Student: The target is a type II toxin-antitoxin system PemK/MazF family toxin from Priestia megaterium, and the design is a 63-residue minibinder.

Target: MSNELNNNSSNTATPAKFRDKELELGQCFLAYVNFREPLEHQGKNRPIVIFRDTEENKLYAFPVTSQIDTPFNKRYGYRVKDLDAAGFSKDSVIQCHSSNLKEIKPENIRRQLGNLSERDVTGLLIKSLQVRQMEKAQERRLSQRNELER

Starting design: NSKDDSIDGDKFLDIIEDAVEQVLKRVLKNSPDDEEGKERNKADIKQIQELKKELKESKKKSQ

A model of the two together, with the target as the first chain:
């Protein structure tokens, strides 16, 4: 078997392949992340789309999935239109709910898949704002319910 | 517990609005050559501004 690996070697920490300053909004990567903290101890290699918060100079990511038909992904996901530019081989949704957003480090980025097209960047941002609006409406309903219960 | 992620919701909006500002500057700088592209950009900019306004107004009403 040619794929036998020595886990006692230096492979336990992979050096960063990308310098932080080269990481730009809308780039698509395969990255090692844990989107299920604290429920799971280990991350997974997953497709992601990155964002940069210029005020704190931190990187954030949304996960990408081919499970386009789940109710959650239909409601809170952005359907990617330009798959070839993004480097996605299947119909894909970017999960852009606030619970999907995760800070990432350059060390966790494995390889670049592509770049979102301009219309997909704009569309993703519009969807993200719409999702936040949905979240705030739900928060208002809960706040009004609490006032009536007193 | 999961509802305490409301701090993340406000931070989420901050991150998205920062990204929106970066992209709006790029879109306005790189106007497309055709009328259909210009109309798409105009519609997208308008929708973004309306959503930001509604999000700001909903915050005022919840106070």
């Amino acid at each position: 078997m040619s794929n036998e690996l020595n886990n006692n070697s230096s492979n336990t920490a992979t050096p960063a392949k990308f310098r932080d300053k080269e990481l730009e909004l809308g780039q698509c990567f395969l990255a090692y992340v844990n989107f299920r903290e604290p429920l799971e101890h280990q991350g997974k290699n997953r497709p992601i789309v990155i964002f940069r918060d210029t005020e704190e100079n931190k990187l954030y990511a949304f996960p990408v999935t081919s499970q386009i038909d789940t109710p959650f992904n239909k409601r809170y996901g952005y359907r990617v239109k330009d798959l070839d530019a993004a480097g996605f081989s299947k119909d894909s949704v970017i999960q852009c709910h606030s619970s999907n957003l995760k800070e990432i480090k350059p060390e966790n980025i494995r390889r670049q898949l592509g770049n979102l097209s301009e219309r997909d960047v704009t569309g993703l941002l519009i969807k993200s704002l719409q999702v936040r609006q949905m979240e705030k409406a739900q928060e208002r309903r809960l706040s009004q319910r609490n006032e009536l219960e007193r | 517990n999961s509802k305490d992620d409301s701090i993340d919701g406000d931070k989420f909006l901050d991150i998205i609005e920062d990204a929106v500002e970066q992209v709006l500057k790029r879109v306005l700088k790189n106007s497309p050559d055709d009328e259909e592209g210009k109309e798409r950009n105009k519609a997208d900019i308008k929708q973004i501004q309306e959503l930001k306004k509604e999000l700001k107004e909903s915050k005022k009403k919840s106070q």

How does the binder sit?

Tutor: All structures and binding outcomes here are computational predictions, and none has been measured. The binder lays two helices against the target. On the first, F12 nestles among the target's F62, C96, H97, S98, L101, S128 and R132, while I15, I16, A19, V20 and V23 extend the nonpolar face. D10, K11 and R26 form salt bridges with the target's R132, E56 and E118, respectively. On the second, D44, Q47, I48, L51 and L55 follow the target helix from T122 to K136.

Student: What happens in the first trial, R26H?

Tutor: Predicted affinity is lower. The binder's arginine lies against the target's E118 and pairs with its charge, whereas histidine only grazes it. Being shorter and mostly neutral, histidine probably cannot replace that reach. The starting design remains the running best.

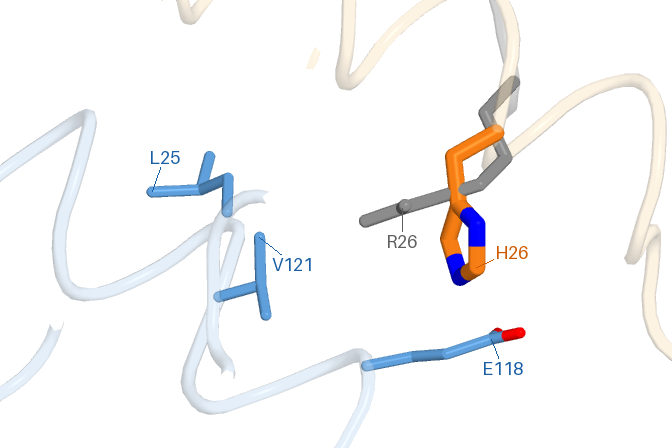
R26H near the target's L25, E118 and V121, with the old side chain gray, the new one orange and target residues blue. Dashes in these pictures mark polar contacts in a single prediction; some don't hold up in repeat predictions, and the text doesn't count them.

Student: And G9K/L13I/D44F/L51F?

Tutor: It ranks about the same and is not kept. K9 trades glycine's backbone hydrogen bond to the target's R132 for salt bridges with E135 and E139, and I13 still touches R132. On helix 2, F44 adds the target's L125, and the phenylalanine at 51 exchanges Q130 for Q133. Several contacts fade elsewhere, so gains and losses may cancel.

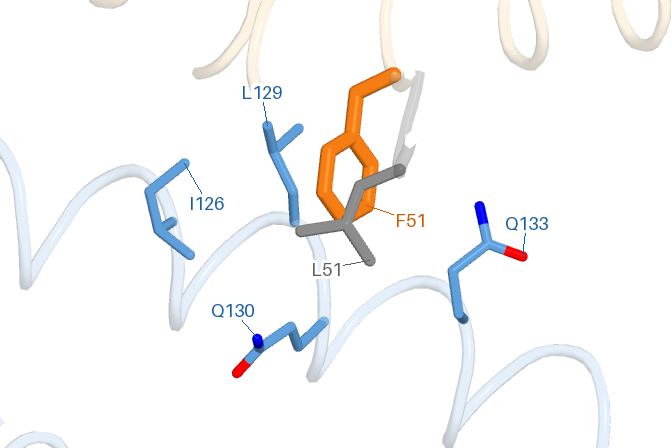
L51F beside the target's I126, L129, Q130 and Q133.

Student: What about D18S/A19G/V20A/K59H?

Tutor: Predicted affinity is essentially unchanged, so the running best stays. S18 removes a negative charge near the target's D53, keeps the hydrogen bonds to T54 and adds one to R52's backbone. G19, however, gives up alanine's packing against the target's L25, F51 and L125. A20 still reaches L125, and position 59 remains marginal. Relieved repulsion may offset lost packing.

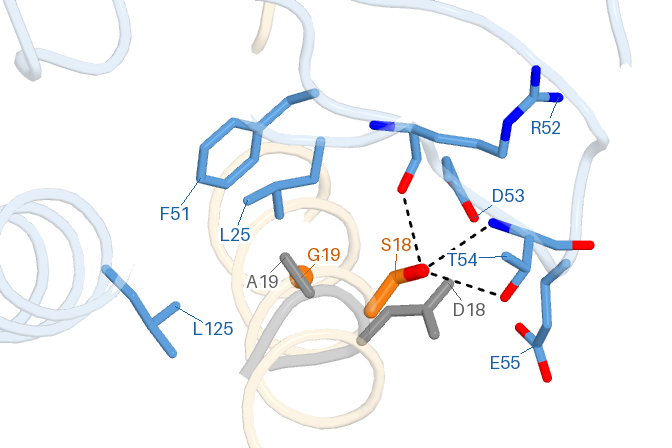
D18S and A19G with the target's L25, F51, R52 through E55, and L125.

Student: How does K11Q fare?

Tutor: It ranks level with the running best and is set aside. The binder's lysine forms a salt bridge with the target's E56, while glutamine finds no lasting partner. That charge pair seems to contribute little here.

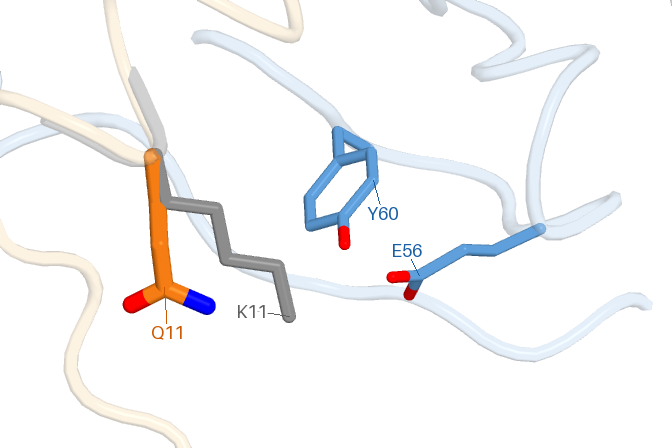
K11Q near the target's E56 and Y60.

Student: What does D18S/L51Y/E54H/L55I do?

Tutor: It ranks worse. S18 bonds as it did before, and Y51 adds the target's I126. But H54 loses glutamate's hydrogen bond to the target's Q133, and I55 keeps L129 and Q133 while losing R132 and K136. The losses on helix 2 are plausible causes, though this trial cannot separate them.

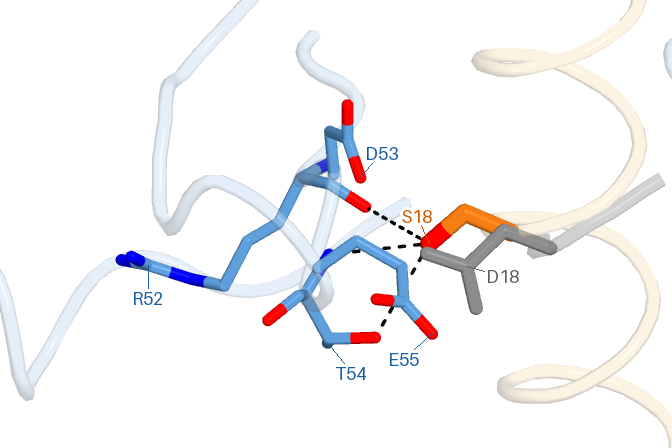
D18S beside the target's R52, D53, T54 and E55.

Student: And L55M alone?

Tutor: Predicted affinity is lower. Methionine retains the target's L129, R132 and Q133 but loses K136. Both side chains are nonpolar, so shape is the likely issue: branched leucine may fit the hydrocarbon stems of those long target residues better than a flexible, unbranched chain.

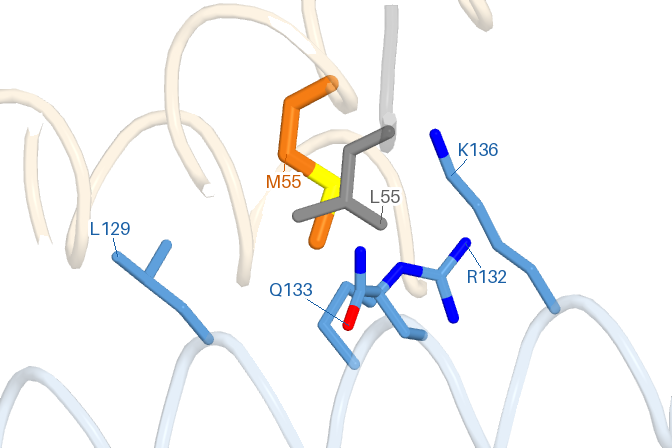
L55M among the target's L129, R132, Q133 and K136.

Student: What comes of D10F?

Tutor: It ranks lower. The binder's aspartate pairs with the target's R132, whereas phenylalanine leans on K136 instead, and binder L13 also loses R132. An acid appears to suit this positively charged patch better than an aromatic ring.

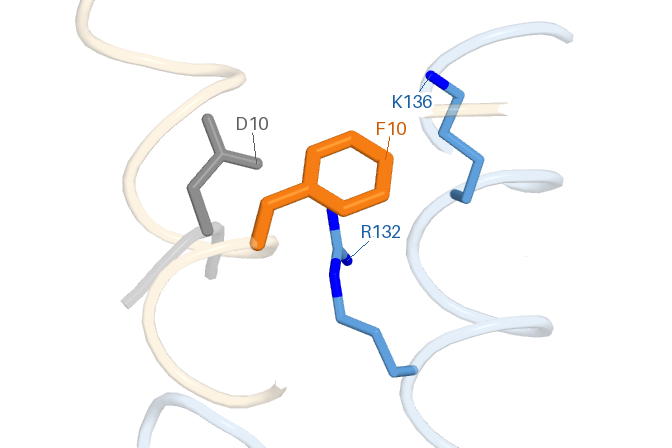
D10F with the target's R132 and K136.

Student: How about F12M/I15E/Q47E/L55M?

Tutor: It ranks far worse, and no reliable binding arrangement emerges, so the new contacts are unknown. It removes the ring at 12 from its pocket and puts an acid at 15, where isoleucine meets the target's Y60, L101 and negatively charged D53. Either could be costly, but Q47E adds another charge beside the target's I126, and L55M is already unfavorable alone.

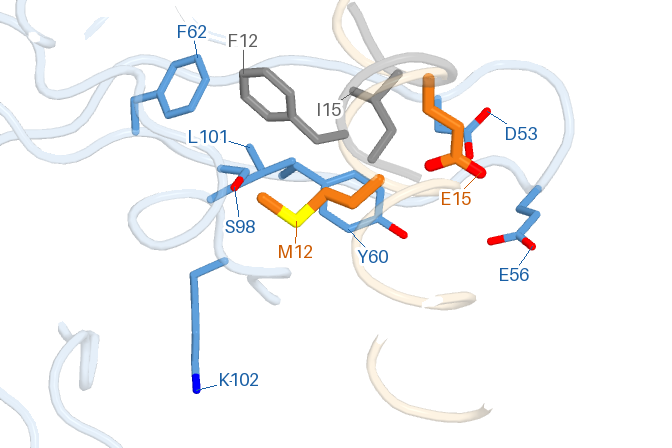
F12M and I15E laid onto the earlier design's pose, with the target's D53, E56, Y60, F62, S98, L101 and K102.

Student: What happens with L55A?

Tutor: Predicted affinity is lower. Leucine spans the target's L129, R132, Q133 and K136, while alanine merely brushes Q133. Together with the methionine result, this suggests that the position needs both bulk and a fitting shape.

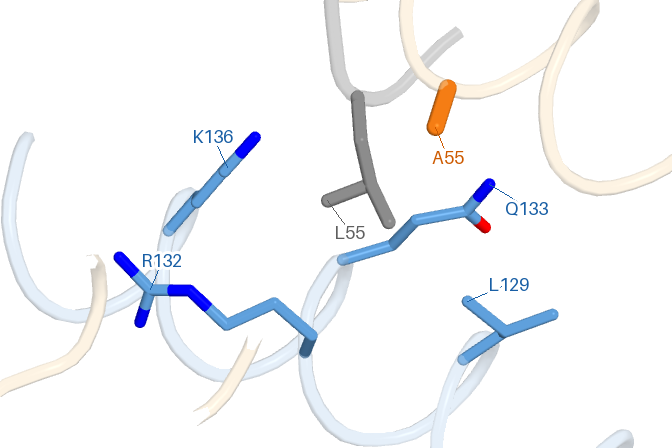
L55A facing the target's L129, R132, Q133 and K136.

Student: And R26K/Q47E/L51S/E54R?

Tutor: This ranks far lower. K26 loses the salt bridge to the target's E118 despite keeping its charge, and R54 loses the hydrogen bond to Q133. E47 still touches the target's I126. S51 keeps L129 and gains a backbone hydrogen bond to Q133, but leaves Q130. Binder V23 also loses contacts, so the damage may be spread over both helices.

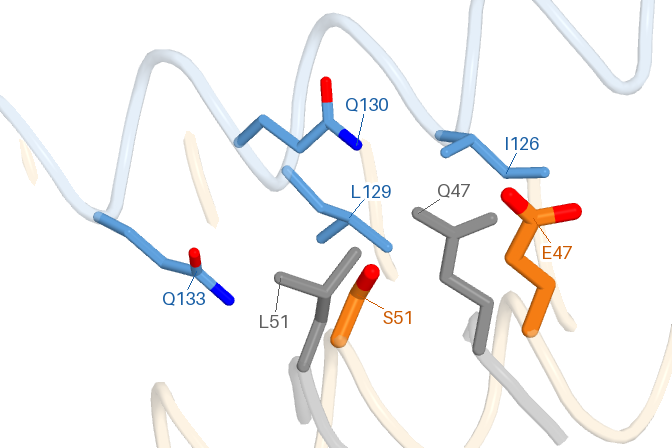
L51S and Q47E along the target's I126, L129, Q130 and Q133.

Student: What does D44G give?

Tutor: It ranks worse. The binder's aspartate rests against the target's T122 and I126, which glycine hardly reaches. Glycine also tends to destabilize helices. Since phenylalanine is tolerated here in combination, having a side chain probably matters more than its charge.

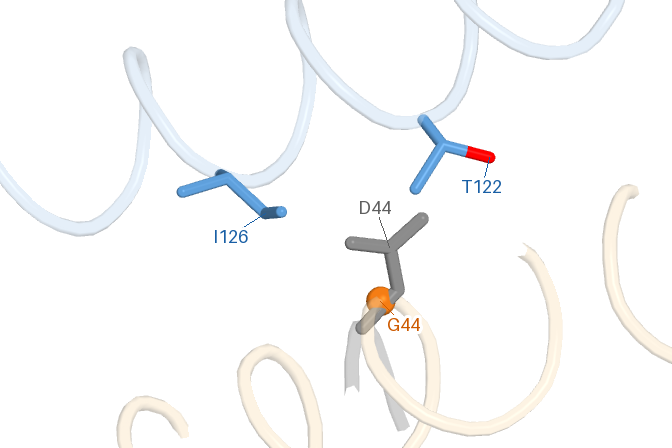
D44G beside the target's T122 and I126.

Student: How does D5G/S6V/N41F/K52L do?

Tutor: Predicted affinity is higher, and it becomes the running best. Loop positions 5 and 6 have no lasting target contact before or after. On helix 2, F41 reaches the target's T122, where asparagine has no steady partner, and L52 settles against L129, which lysine only skims. This added nonpolar packing is a plausible explanation, though no substitution is isolated. Binder R26 now hydrogen-bonds to the backbone of the target's L25.

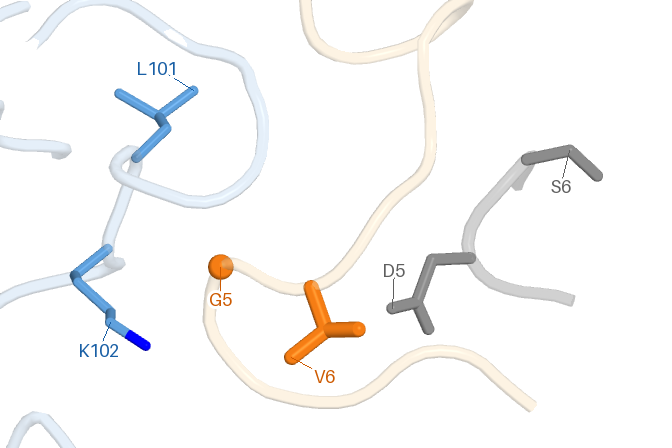
D5G and S6V near the target's L101 and K102, with the old binder laid onto the new pose.

Student: Building on that, what about V6L/I16T/A19I/L55T?

Tutor: It ranks worse than the new running best. Position 6 stays clear of the target, and I19 meets the target's L25 and F51 as alanine does. T16 keeps only L129, losing the target's F51, L125 and S128, while T55 scarcely reaches leucine's partners. Small, polar threonines probably cover these surfaces poorly.

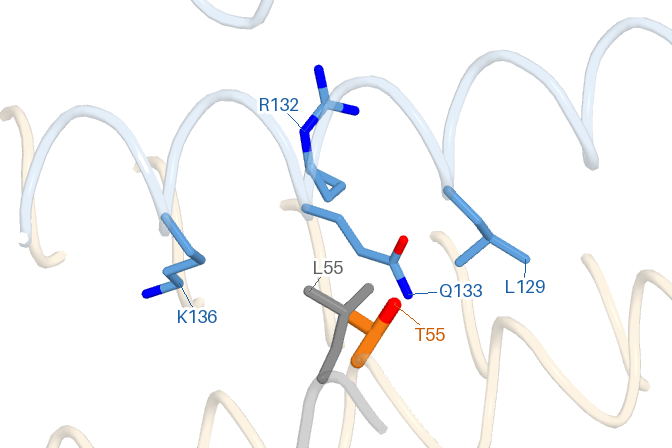
L55T with the target's L129, R132, Q133 and K136.

Student: And D18E/R26M/L51I/L52K?

Tutor: Predicted affinity is far lower. E18 retains just a side-chain hydrogen bond with the target's T54, and M26 loses the bond to L25's backbone. I51 gives up the target's I126 and Q130 while gaining Q133, and lysine at 52 again barely reaches L129. Both polar anchoring and packing thin out, so no one substitution can be blamed.

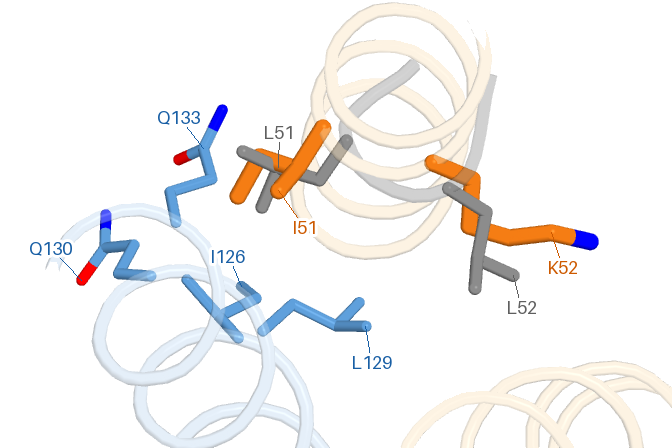
L51I and L52K beside the target's I126, L129, Q130 and Q133.

Student: What happens with V27Y?

Tutor: It ranks higher and is carried forward as the running best. Valine and tyrosine both only graze the target's E118, so direct contacts do not explain the gain. Elsewhere, binder V23 picks up the target's L25 and binder R40 picks up R119, which may reflect an indirect shift in fit.

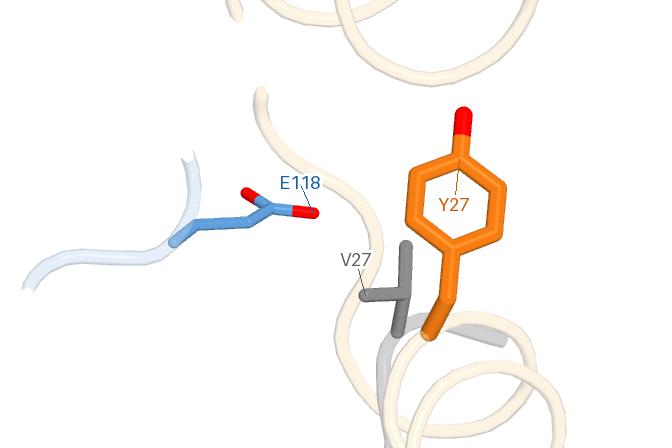
V27Y near the target's E118.

Student: How does K11I/P32K/F41Y/K59L fare?

Tutor: It ranks far worse. I11 loses lysine's salt bridges, which in the running best reach the target's D53 and E56. Y41 preserves phenylalanine's contacts with the target's E118 and T122, L59 gains K136, and K32 has no stable partner. Binder I15, Q22 and V23 also shed contacts. Replacing the loop proline might alter the fold, but the cause is unresolved, especially as K11Q is neutral in the starting design.

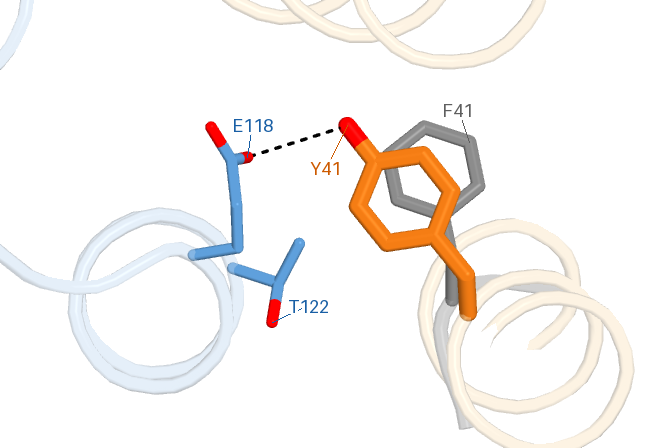
F41Y against the target's E118 and T122.

Student: What about I16Y/A19V/Y27F/S58G?

Tutor: Predicted affinity is lower. Y16 gains a hydrogen bond to the target's S128 but loses F51, and V19 exchanges F51 for L125. F27 has no steady contact, and G58 loses serine's hydrogen bond to the target's R140. Binder F12 also loses the target's F62, S98 and S128, so the larger ring at 16 may crowd its neighbor.

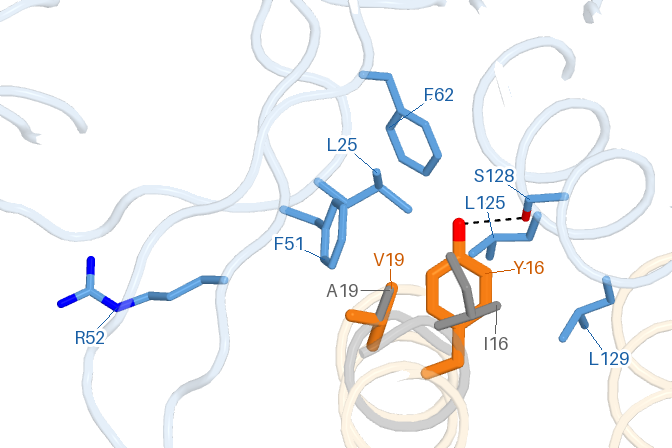
I16Y and A19V among the target's L25, F51, R52, F62, L125, S128 and L129.

Student: Which design is best overall?

Tutor: The one carrying D5G/S6V/V27Y/N41F/K52L. It ranks far better than the start, and its interface is predicted with confidence.

Final design: NSKDGVIDGDKFLDIIEDAVEQVLKRYLKNSPDDEEGKERFKADIKQIQELLKELKESKKKSQ

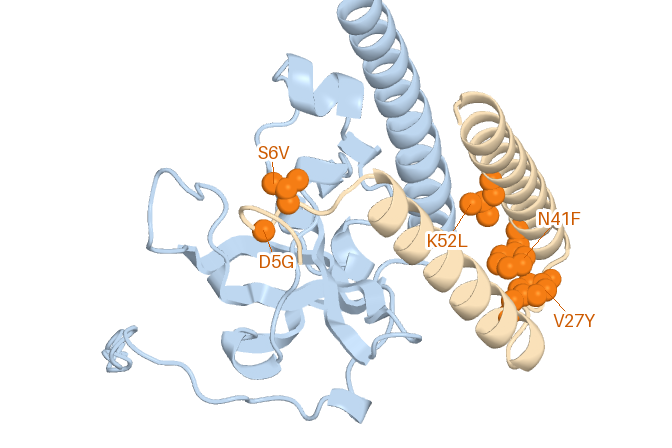
The whole final complex, with the target pale blue, the binder pale orange and side chains that differ from the start as orange spheres.

Student: So what does this target want from a binder?

Tutor: The predictions favor a nonpolar face across both helices. On the first, binder F12, I15 and I16 cover the target's F51, Y60, F62 and L101. On the second, F41, I48, L51, L52 and L55 follow the target helix through T122, I126 and L129. Single substitutions support leucine at 55, a side chain at 44, arginine at 26 and tyrosine at 27, along with aspartate at 10, although its salt bridge is absent from the final model. Support for the other positions comes from contacts and combined substitutions.

Around that face, the predictions favor hydrogen bonds from binder positions 18, 54 and 58 to the target's T54, Q133 and R140. They argue against stripping side chains from helix 2 and, less certainly, against charged or small polar residues in the nonpolar face. Extra bulk or an additional salt bridge does not by itself ensure higher predicted affinity.